# Substitutions in a nanobody designed against a bacterial MIP18 family-like protein

The target is a bacterial MIP18 family-like domain-containing protein, or possibly one domain of it.

Target sequence: MELKEKVAQALTQVIDPETSLDVMRMRLVTDLNVTDDGVVSLTFIPSSPVCPLGFQLAISIQEAIKRVEGVKDIKIDVKNFVYAEQVKMALEQNK

Starting nanobody, numbered sequentially along the chain: QVQLQESGGGLVQAGGSLRLSCAASGTTISGDAVGWYRQAPGKEREFVATIFPGGGTIYADSVKGRFTISRDNAKNTVYLQMNSLKPEDTAVYYCAVLRVLDRRRVRSRIYWGQGTQVTVSS

Backbone model:
């Protein structure tokens, strides 16, 4: 299984507790890319621009990707979210 | 408009504990996310912890299990309990209020306190 497929599969384990759907099915993750040397990039757009659950989902997305063998770096952009800058800071620090 | 006063900093030996307080005046902050950040000399300010209006919390990995953020809405105050302190925790600690200004335009603002010094000696 290619690394990108493993990352996408890991992301299906990240469940939004309000909908019981995973973040991939809800289309909260866009522009997913994985390089051959293990750099994962994506854009997270929460379904609500103001709900704190978006913050926790972004953290869970990074944690799920970190567990995938072969991942060397993770770059998550966050758009359309009132806490975007704070989330990005936390994600960078917790890499 | 939003005035934040941190207190509870000081000098402590490694392994010790401190409790920081962030008291807000001029407005009620019960509806805001409130965070703690820290900055050591010559380094960028870094995230420590955030508590959301619903009680959810997020921590930097470097402090998980040692620090606890909490909120007392009746006192309009947020706390950071810091246990098992290490010399690398030495920094000025800042309280920050993260307020949603406009849900439709996705606008928020951060309001900072003046900071309180925490020094952890070996």

All structures and binding outcomes described here are computational predictions, and none comes from a laboratory measurement.

Round 1. The starting nanobody serves as the first template and receives p.Arg103Ala in CDR3, where the arginine lies against the target's Val50. The variant ranks better and becomes the template. Ala103 only grazes target Pro49 and Val50, and the binder's Phe52 loses its contact with target Pro52. Since the improvement comes with less contact, the arginine may have been a burden: a long, flexible, charged side chain is a poor partner for a nonpolar patch.

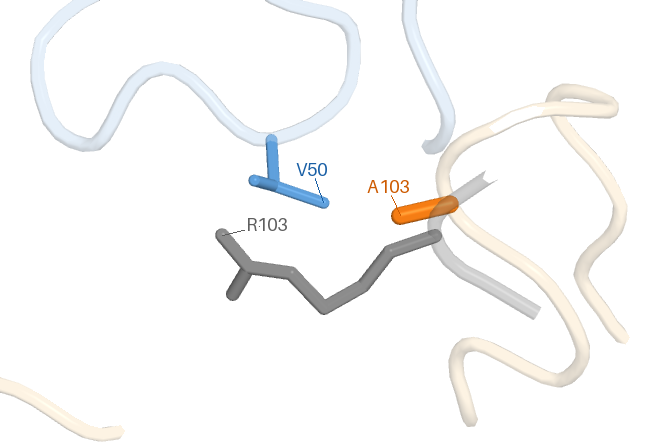
The binder's p.Arg103Ala beside target Val50, with the old side chain in gray, the new one in orange and the target in blue. These views use one predicted model apiece and draw its polar contacts as dashes; the text follows the consensus of the predictions, so the two can differ.

Round 2. In CDR2, p.Phe52Leu replaces a ring that rests on two aromatic target residues, Phe55 and Tyr83. This design ranks far worse. It has no reliably predicted binding mode, so the leucine's contacts cannot be read. Leucine remains hydrophobic but lacks a broad, flat face, which this template may need to hold both target rings.

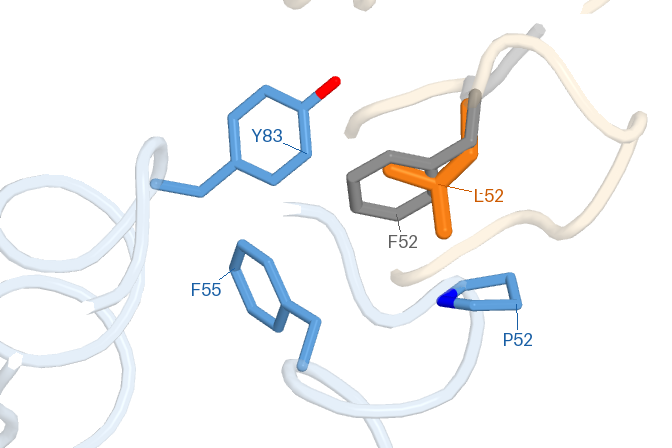
The p.Phe52Leu variant superposed on the template's pose, with target Pro52, Phe55 and Tyr83.

Round 3. Here p.Phe52Leu is combined with p.Leu98Val in CDR3. In the template, Phe52 meets target Phe55 and Tyr83, while Leu98 meets target Tyr83 and Gln86. The pair ranks far worse, again without a dependable placement on the target. The substitution at 52 does as much by itself, so this round says little about valine at 98 beyond showing that it does not make up the loss.

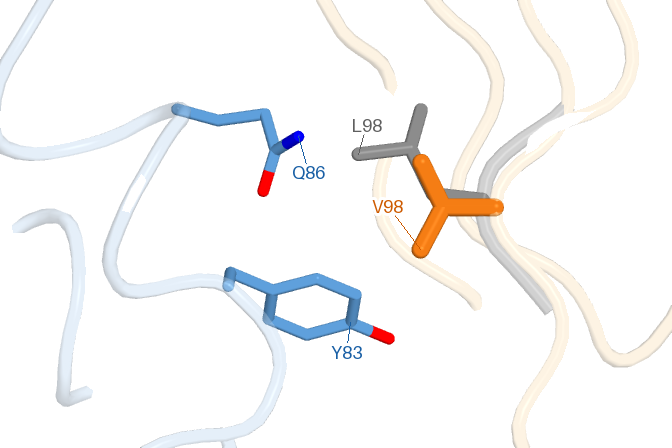
The p.Leu98Val site of the double variant, superposed on the template's pose, with target Tyr83 and Gln86.

Round 4. The substitution p.Ala33Tyr puts a phenol ring in CDR1, where the alanine's methyl group touches the target's Tyr83. The result is a far worse ranking, and the model cannot settle how the two proteins fit together. Neighbouring aromatic rings can stack favorably when they have room, but a space already filled by a methyl group probably offers too little.

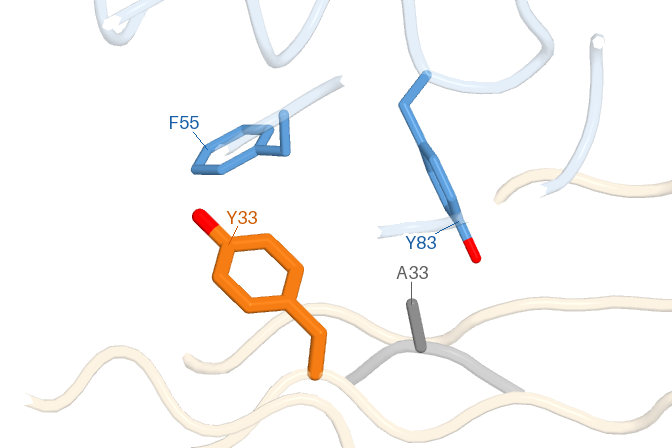
The binder's p.Ala33Tyr, shown with target Phe55 and Tyr83.

Round 5. At the same position, p.Ala33Ile sets a branched aliphatic side chain in place of the methyl group facing target Tyr83. It too ranks far worse and leaves the complex uncertain. Isoleucine is smaller than tyrosine and has no polar group, so the simplest inference from the two rounds is that both exceed the available space.

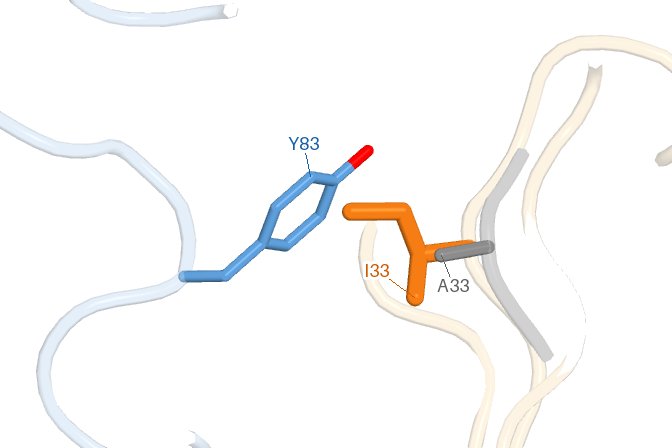
The p.Ala33Ile variant superposed on the template's pose, with target Tyr83.

Round 6. Two substitutions, p.Ala33Tyr and p.Leu98Val, enlarge one neighbour of target Tyr83 and shorten another, the leucine that also touches target Gln86. Together they rank far worse, and no trustworthy arrangement emerges. Whatever room the valine frees is apparently not enough for Tyr33, which causes a similar drop alone.

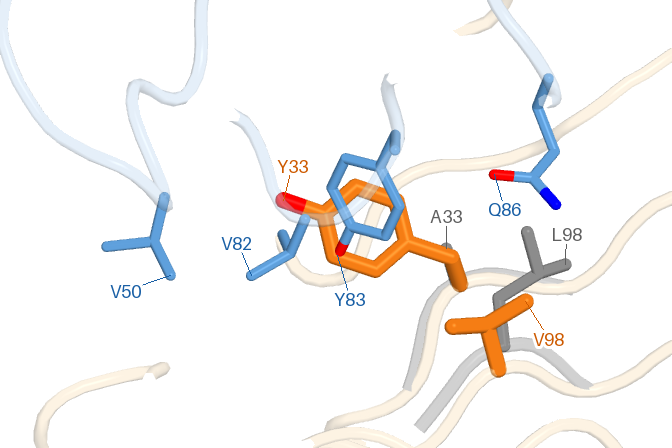
The p.Leu98Val and p.Ala33Tyr variant superposed on the template's pose, with target Val50, Val82, Tyr83 and Gln86.

Round 7. Now p.Leu98Val is made alone, removing one carbon from the CDR3 side chain that lies on target Tyr83 and Gln86. The variant ranks better and takes over as the template. Val98 keeps both partners. Elsewhere, the binder's Thr50 comes against target Phe55, its Phe52 regains target Pro52, and its Ser108 adds packing on target Val82, although the backbone hydrogen bond between its Phe47 and target Gln93 disappears. The shorter side chain may let the surrounding surfaces settle closer. Its poor showing in rounds 3 and 6 therefore seems to reflect the accompanying substitutions.

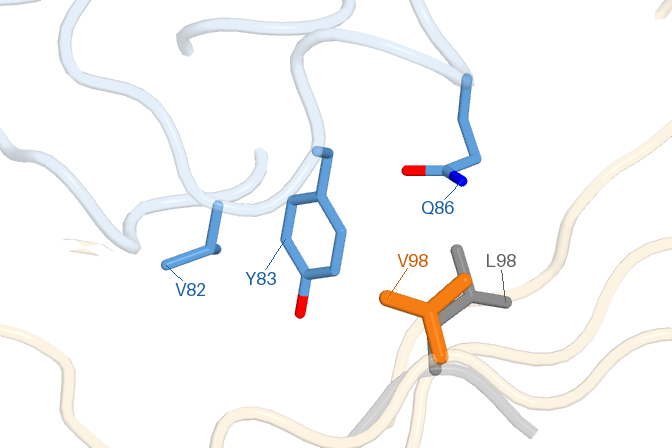
The binder's p.Leu98Val, shown with target Val82, Tyr83 and Gln86.

Round 8. This round pairs p.Phe52Ile with p.Val98Phe. The template's Phe52 covers target Pro52, Phe55 and Tyr83, and its Val98 touches target Tyr83 and Gln86. The combination ranks far worse. Phe98 retains the valine's partners, but Ile52 merely brushes target Pro52, Phe55 and Gln56. The binder also loses the packing of Phe47 on target Met89 and of Ser108 on target Val82. There are gains: Phe47 reaches target Gln93, Tyr59 makes a backbone hydrogen bond with target Asn94, and Asp61 forms a salt bridge with target Lys66. These outlying contacts seem unable to offset looser central packing, though the effects of the two substitutions cannot be separated.

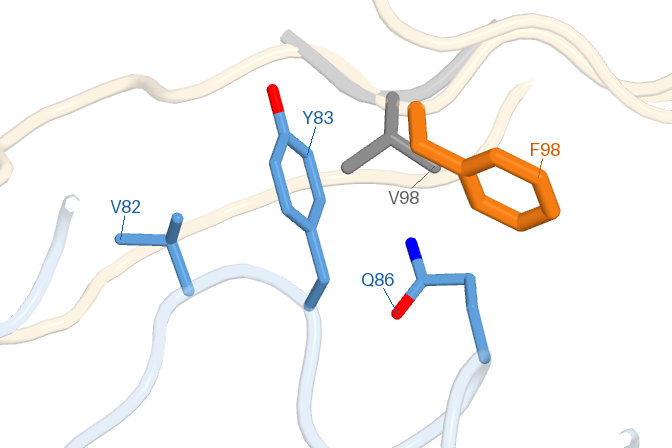
The p.Val98Phe site of the double variant, shown with target Val82, Tyr83 and Gln86.

Round 9. In CDR3, p.Ile110Thr introduces a hydroxyl group where the isoleucine scarcely reaches the target's Gln86. The design ranks worse. Thr110 does form a hydrogen bond to Gln86, and the binder's Phe47 gains contact with target Phe55. However, two CDR2 contacts go: Thr50 leaves target Phe55 and Ile58 leaves target Ile59. In this template, the new hydrogen bond may not repay the lost packing along that target helix.

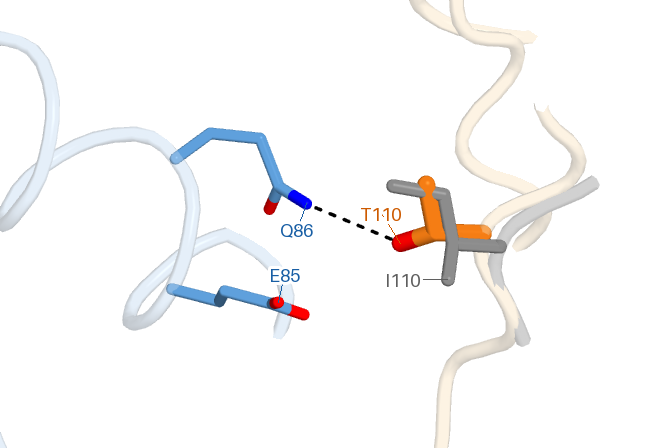
The binder's p.Ile110Thr, shown with target Glu85 and Gln86.

Round 10. With p.Phe52Ser, a small polar residue replaces the binder's ring that spans target Pro52, Phe55 and Tyr83. The ranking is far worse, and the predicted docking is unreliable. Serine can cover little of this largely nonpolar surface and would probably leave a gap beside the target's rings.

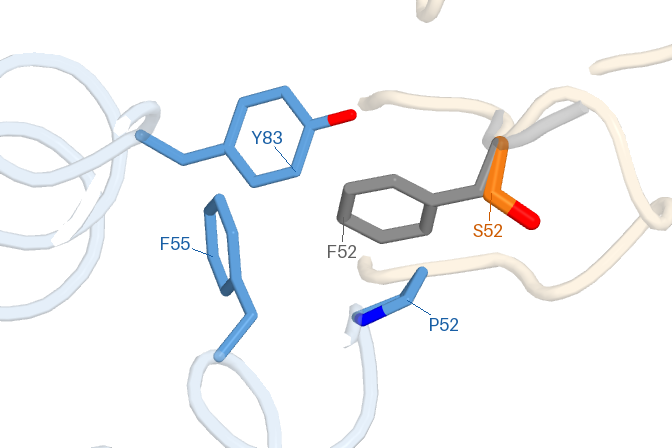
The p.Phe52Ser variant superposed on the template's pose, with target Pro52, Phe55 and Tyr83.

Round 11. The substitutions p.Ile58Asn and p.Val106Met alter separate patches. Ile58 in CDR2 lies on the target's helical residues Phe55 and Ile59, while Val106 in CDR3 nestles among its loop residues Pro49, Asn80, Phe81 and Val82. This variant ranks far worse and yields no convincing complex. Asparagine brings a polar amide to a hydrophobic surface, and methionine may be too long for the hollow that holds the valine. Either or both could be responsible.

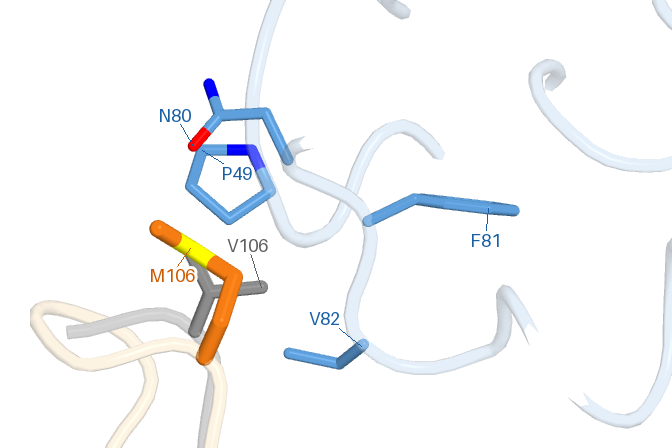
The p.Val106Met site of the double variant, shown with target Pro49, Asn80, Phe81 and Val82.

Round 12. In CDR1, p.Ala33Asp places a carboxylate where the alanine touches target Tyr83. It ranks far worse, with the nanobody's position left unresolved. Burying a charge beside an aromatic ring is likely to be costly. Aspartate is also larger than alanine, as are tyrosine and isoleucine, so crowding remains an explanation that fits all three.

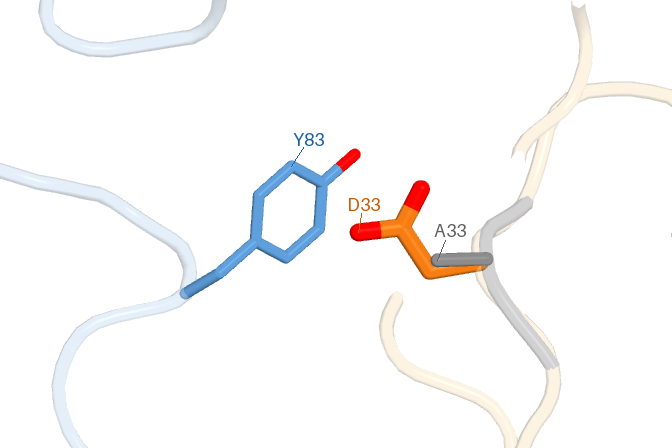
The p.Ala33Asp variant superposed on the template's pose, with target Tyr83.

Round 13. The substitution p.Val100Ala trims a CDR3 side chain that bridges the target's Val50 and Val82. The trimmed design ranks far worse and cannot be placed on the target with confidence. The valine's two methyl branches probably fill the space between these target loops in a way alanine cannot. Unlike the arginine shortened in round 1, this residue already matches its nonpolar surroundings.

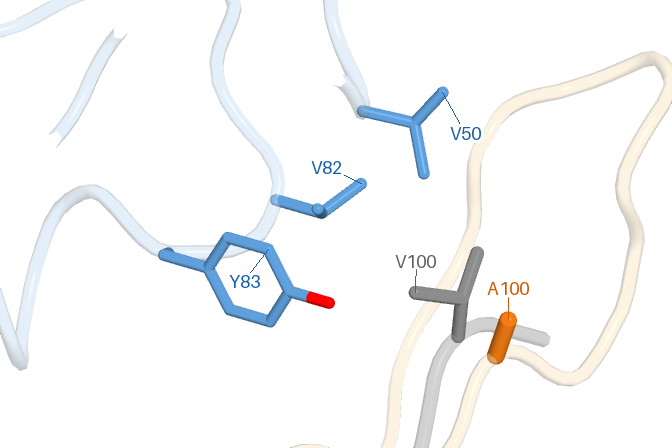
The p.Val100Ala variant superposed on the template's pose, with target Val50, Val82 and Tyr83.

Round 14. Here p.Phe52Leu and p.Ile110Thr are made together. The template's Phe52 contacts target Pro52, Phe55 and Tyr83, and its Ile110 lies just within reach of target Gln86. The pair ranks better, and both substitutions pass into the template. Leu52 packs only against Phe55, while Thr110 hydrogen-bonds to Gln86. The binder's Val100 now reaches target Tyr83, its Tyr59 gains the backbone hydrogen bond with target Asn94, and its Asp61 gains the salt bridge with target Lys66. The CDR2 contacts lost in round 9 are retained.

The benefit belongs to the combination, because on this same background Leu52 without Thr110 ranks far worse (round 3) and Thr110 without Leu52 ranks worse (round 9). Perhaps the smaller residue at 52 permits a shift that the hydrogen bond then steadies, but the contacts do not establish this.

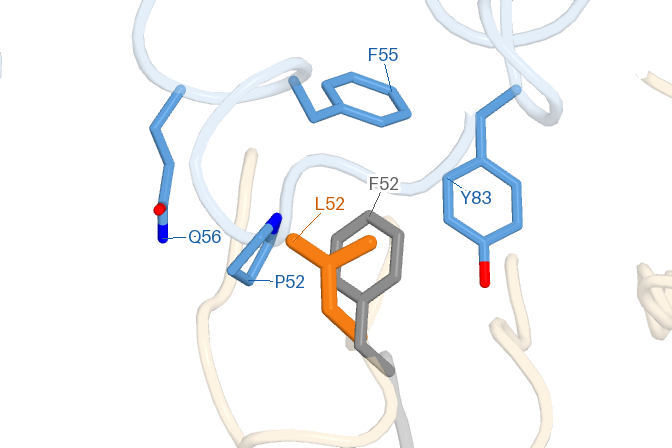
The p.Phe52Leu site of the double variant, shown with target Pro52, Phe55, Gln56 and Tyr83.

Round 15. The substitution p.Leu52Trp installs the largest aromatic side chain where the leucine touches only target Phe55. The variant ranks far worse. Trp52 contacts both Phe55 and Tyr83 of the target, yet the binder's Thr50 loses target Phe55 and its Tyr59 loses the hydrogen bond with target Asn94. The indole may prop the surfaces apart, gaining a local contact at the expense of the wider fit.

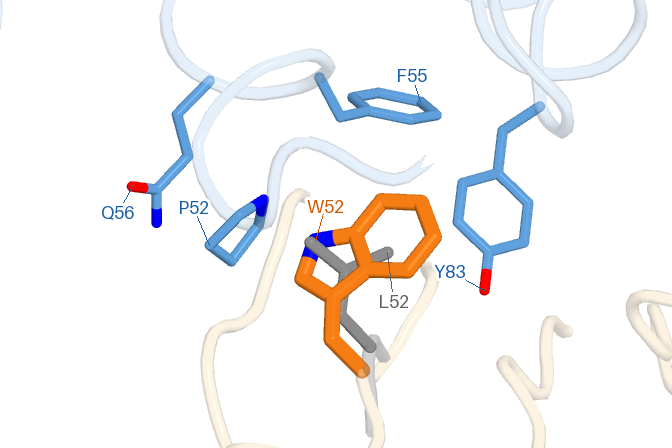
The binder's p.Leu52Trp, shown with target Pro52, Phe55, Gln56 and Tyr83.

Round 16. In CDR2, p.Thr50Ile exchanges the hydroxyl for an ethyl group on a residue that rests against target Phe55. A far worse ranking follows, with no credible binding geometry. Greater hydrophobicity would ordinarily suit a phenylalanine neighbour, so the added bulk or the missing hydroxyl is the likelier problem.

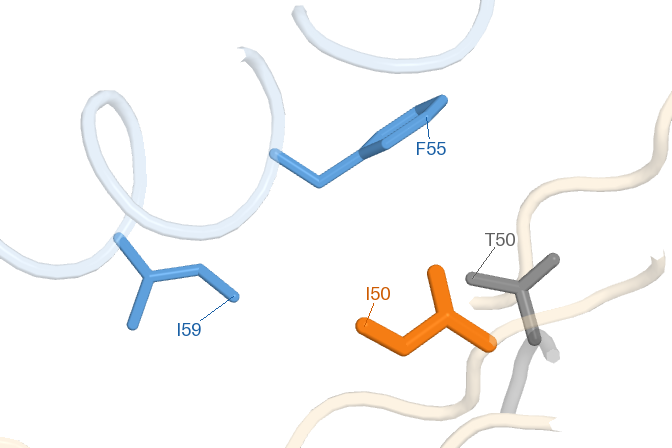
The binder's p.Thr50Ile, shown with target Phe55 and Ile59.

Round 17. Two CDR2 substitutions, p.Leu52Phe and p.Gly56Arg, replace the leucine on target Phe55 and a glycine that makes only glancing contact with target Gln56. The design ranks worse. Phe52 again spans target Pro52, Phe55 and Tyr83, and Arg56 lies against target Pro52. In the binder's framework, Arg45 gains target Met89 and Phe47 gains target Phe55. However, the three contacts that Tyr59, Asp61 and Val100 acquired in round 14 all vanish. Round 9 already shows Phe52 and Thr110 to be a less favorable pairing, so the arginine need not be the cause.

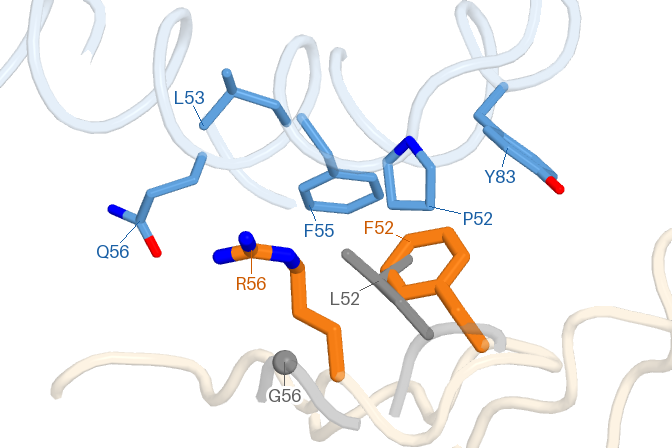
The binder's p.Leu52Phe and p.Gly56Arg, shown with target Pro52, Leu53, Phe55, Gln56 and Tyr83.

The best design overall is the template from round 14, which carries p.Phe52Leu, p.Leu98Val, p.Arg103Ala and p.Ile110Thr. It ranks far better than the starting nanobody, and its interface is predicted with confidence.

Final sequence: QVQLQESGGGLVQAGGSLRLSCAASGTTISGDAVGWYRQAPGKEREFVATILPGGGTIYADSVKGRFTISRDNAKNTVYLQMNSLKPEDTAVYYCAVVRVLDARRVRSRTYWGQGTQVTVSS

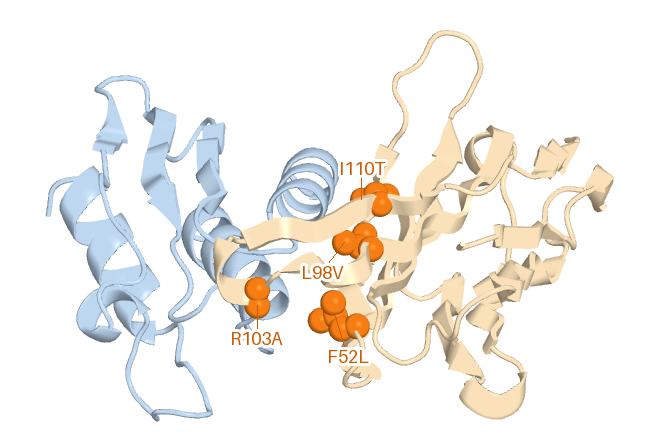
The whole final complex, with the target in pale blue, the binder in pale orange and the side chains that differ from the start as orange spheres.

The predictions favor compact, closely fitted side chains around the target's Phe55 and Tyr83. Tyr83 is met by the binder's Ala33, Val98 and Val100. Position 33 does best kept small, valine outranks leucine at 98, and position 100 needs more than alanine. Phe55 is met by the binder's Thr50, Leu52 and Ile58. Position 52 suits a hydrophobic residue of moderate size, with leucine preferred when Thr110 is present to hydrogen-bond with target Gln86, and phenylalanine preferred alongside Ile110. Near target Val50, alanine is favored over arginine at binder position 103.

Other contacts persist in the best model without having been tested individually. In CDR3, Val106 sits among target Pro49, Asn80, Phe81 and Val82, and Ser108 hydrogen-bonds to the backbone of target Val82. The binder's Tyr37 and Phe47 cover target Met89, while its Glu46, Tyr59 and Asp61 supply polar contacts with target Gln93, Asn94 and Lys66.

The predictions disfavor bulk or charge at binder position 33, isoleucine at 50, serine or tryptophan at 52, the combination of Asn58 with Met106 or of Ile52 with Phe98, and adopting Leu52 or Thr110 without the other. Against this target, an added contact appears to help only when the surrounding packing is preserved.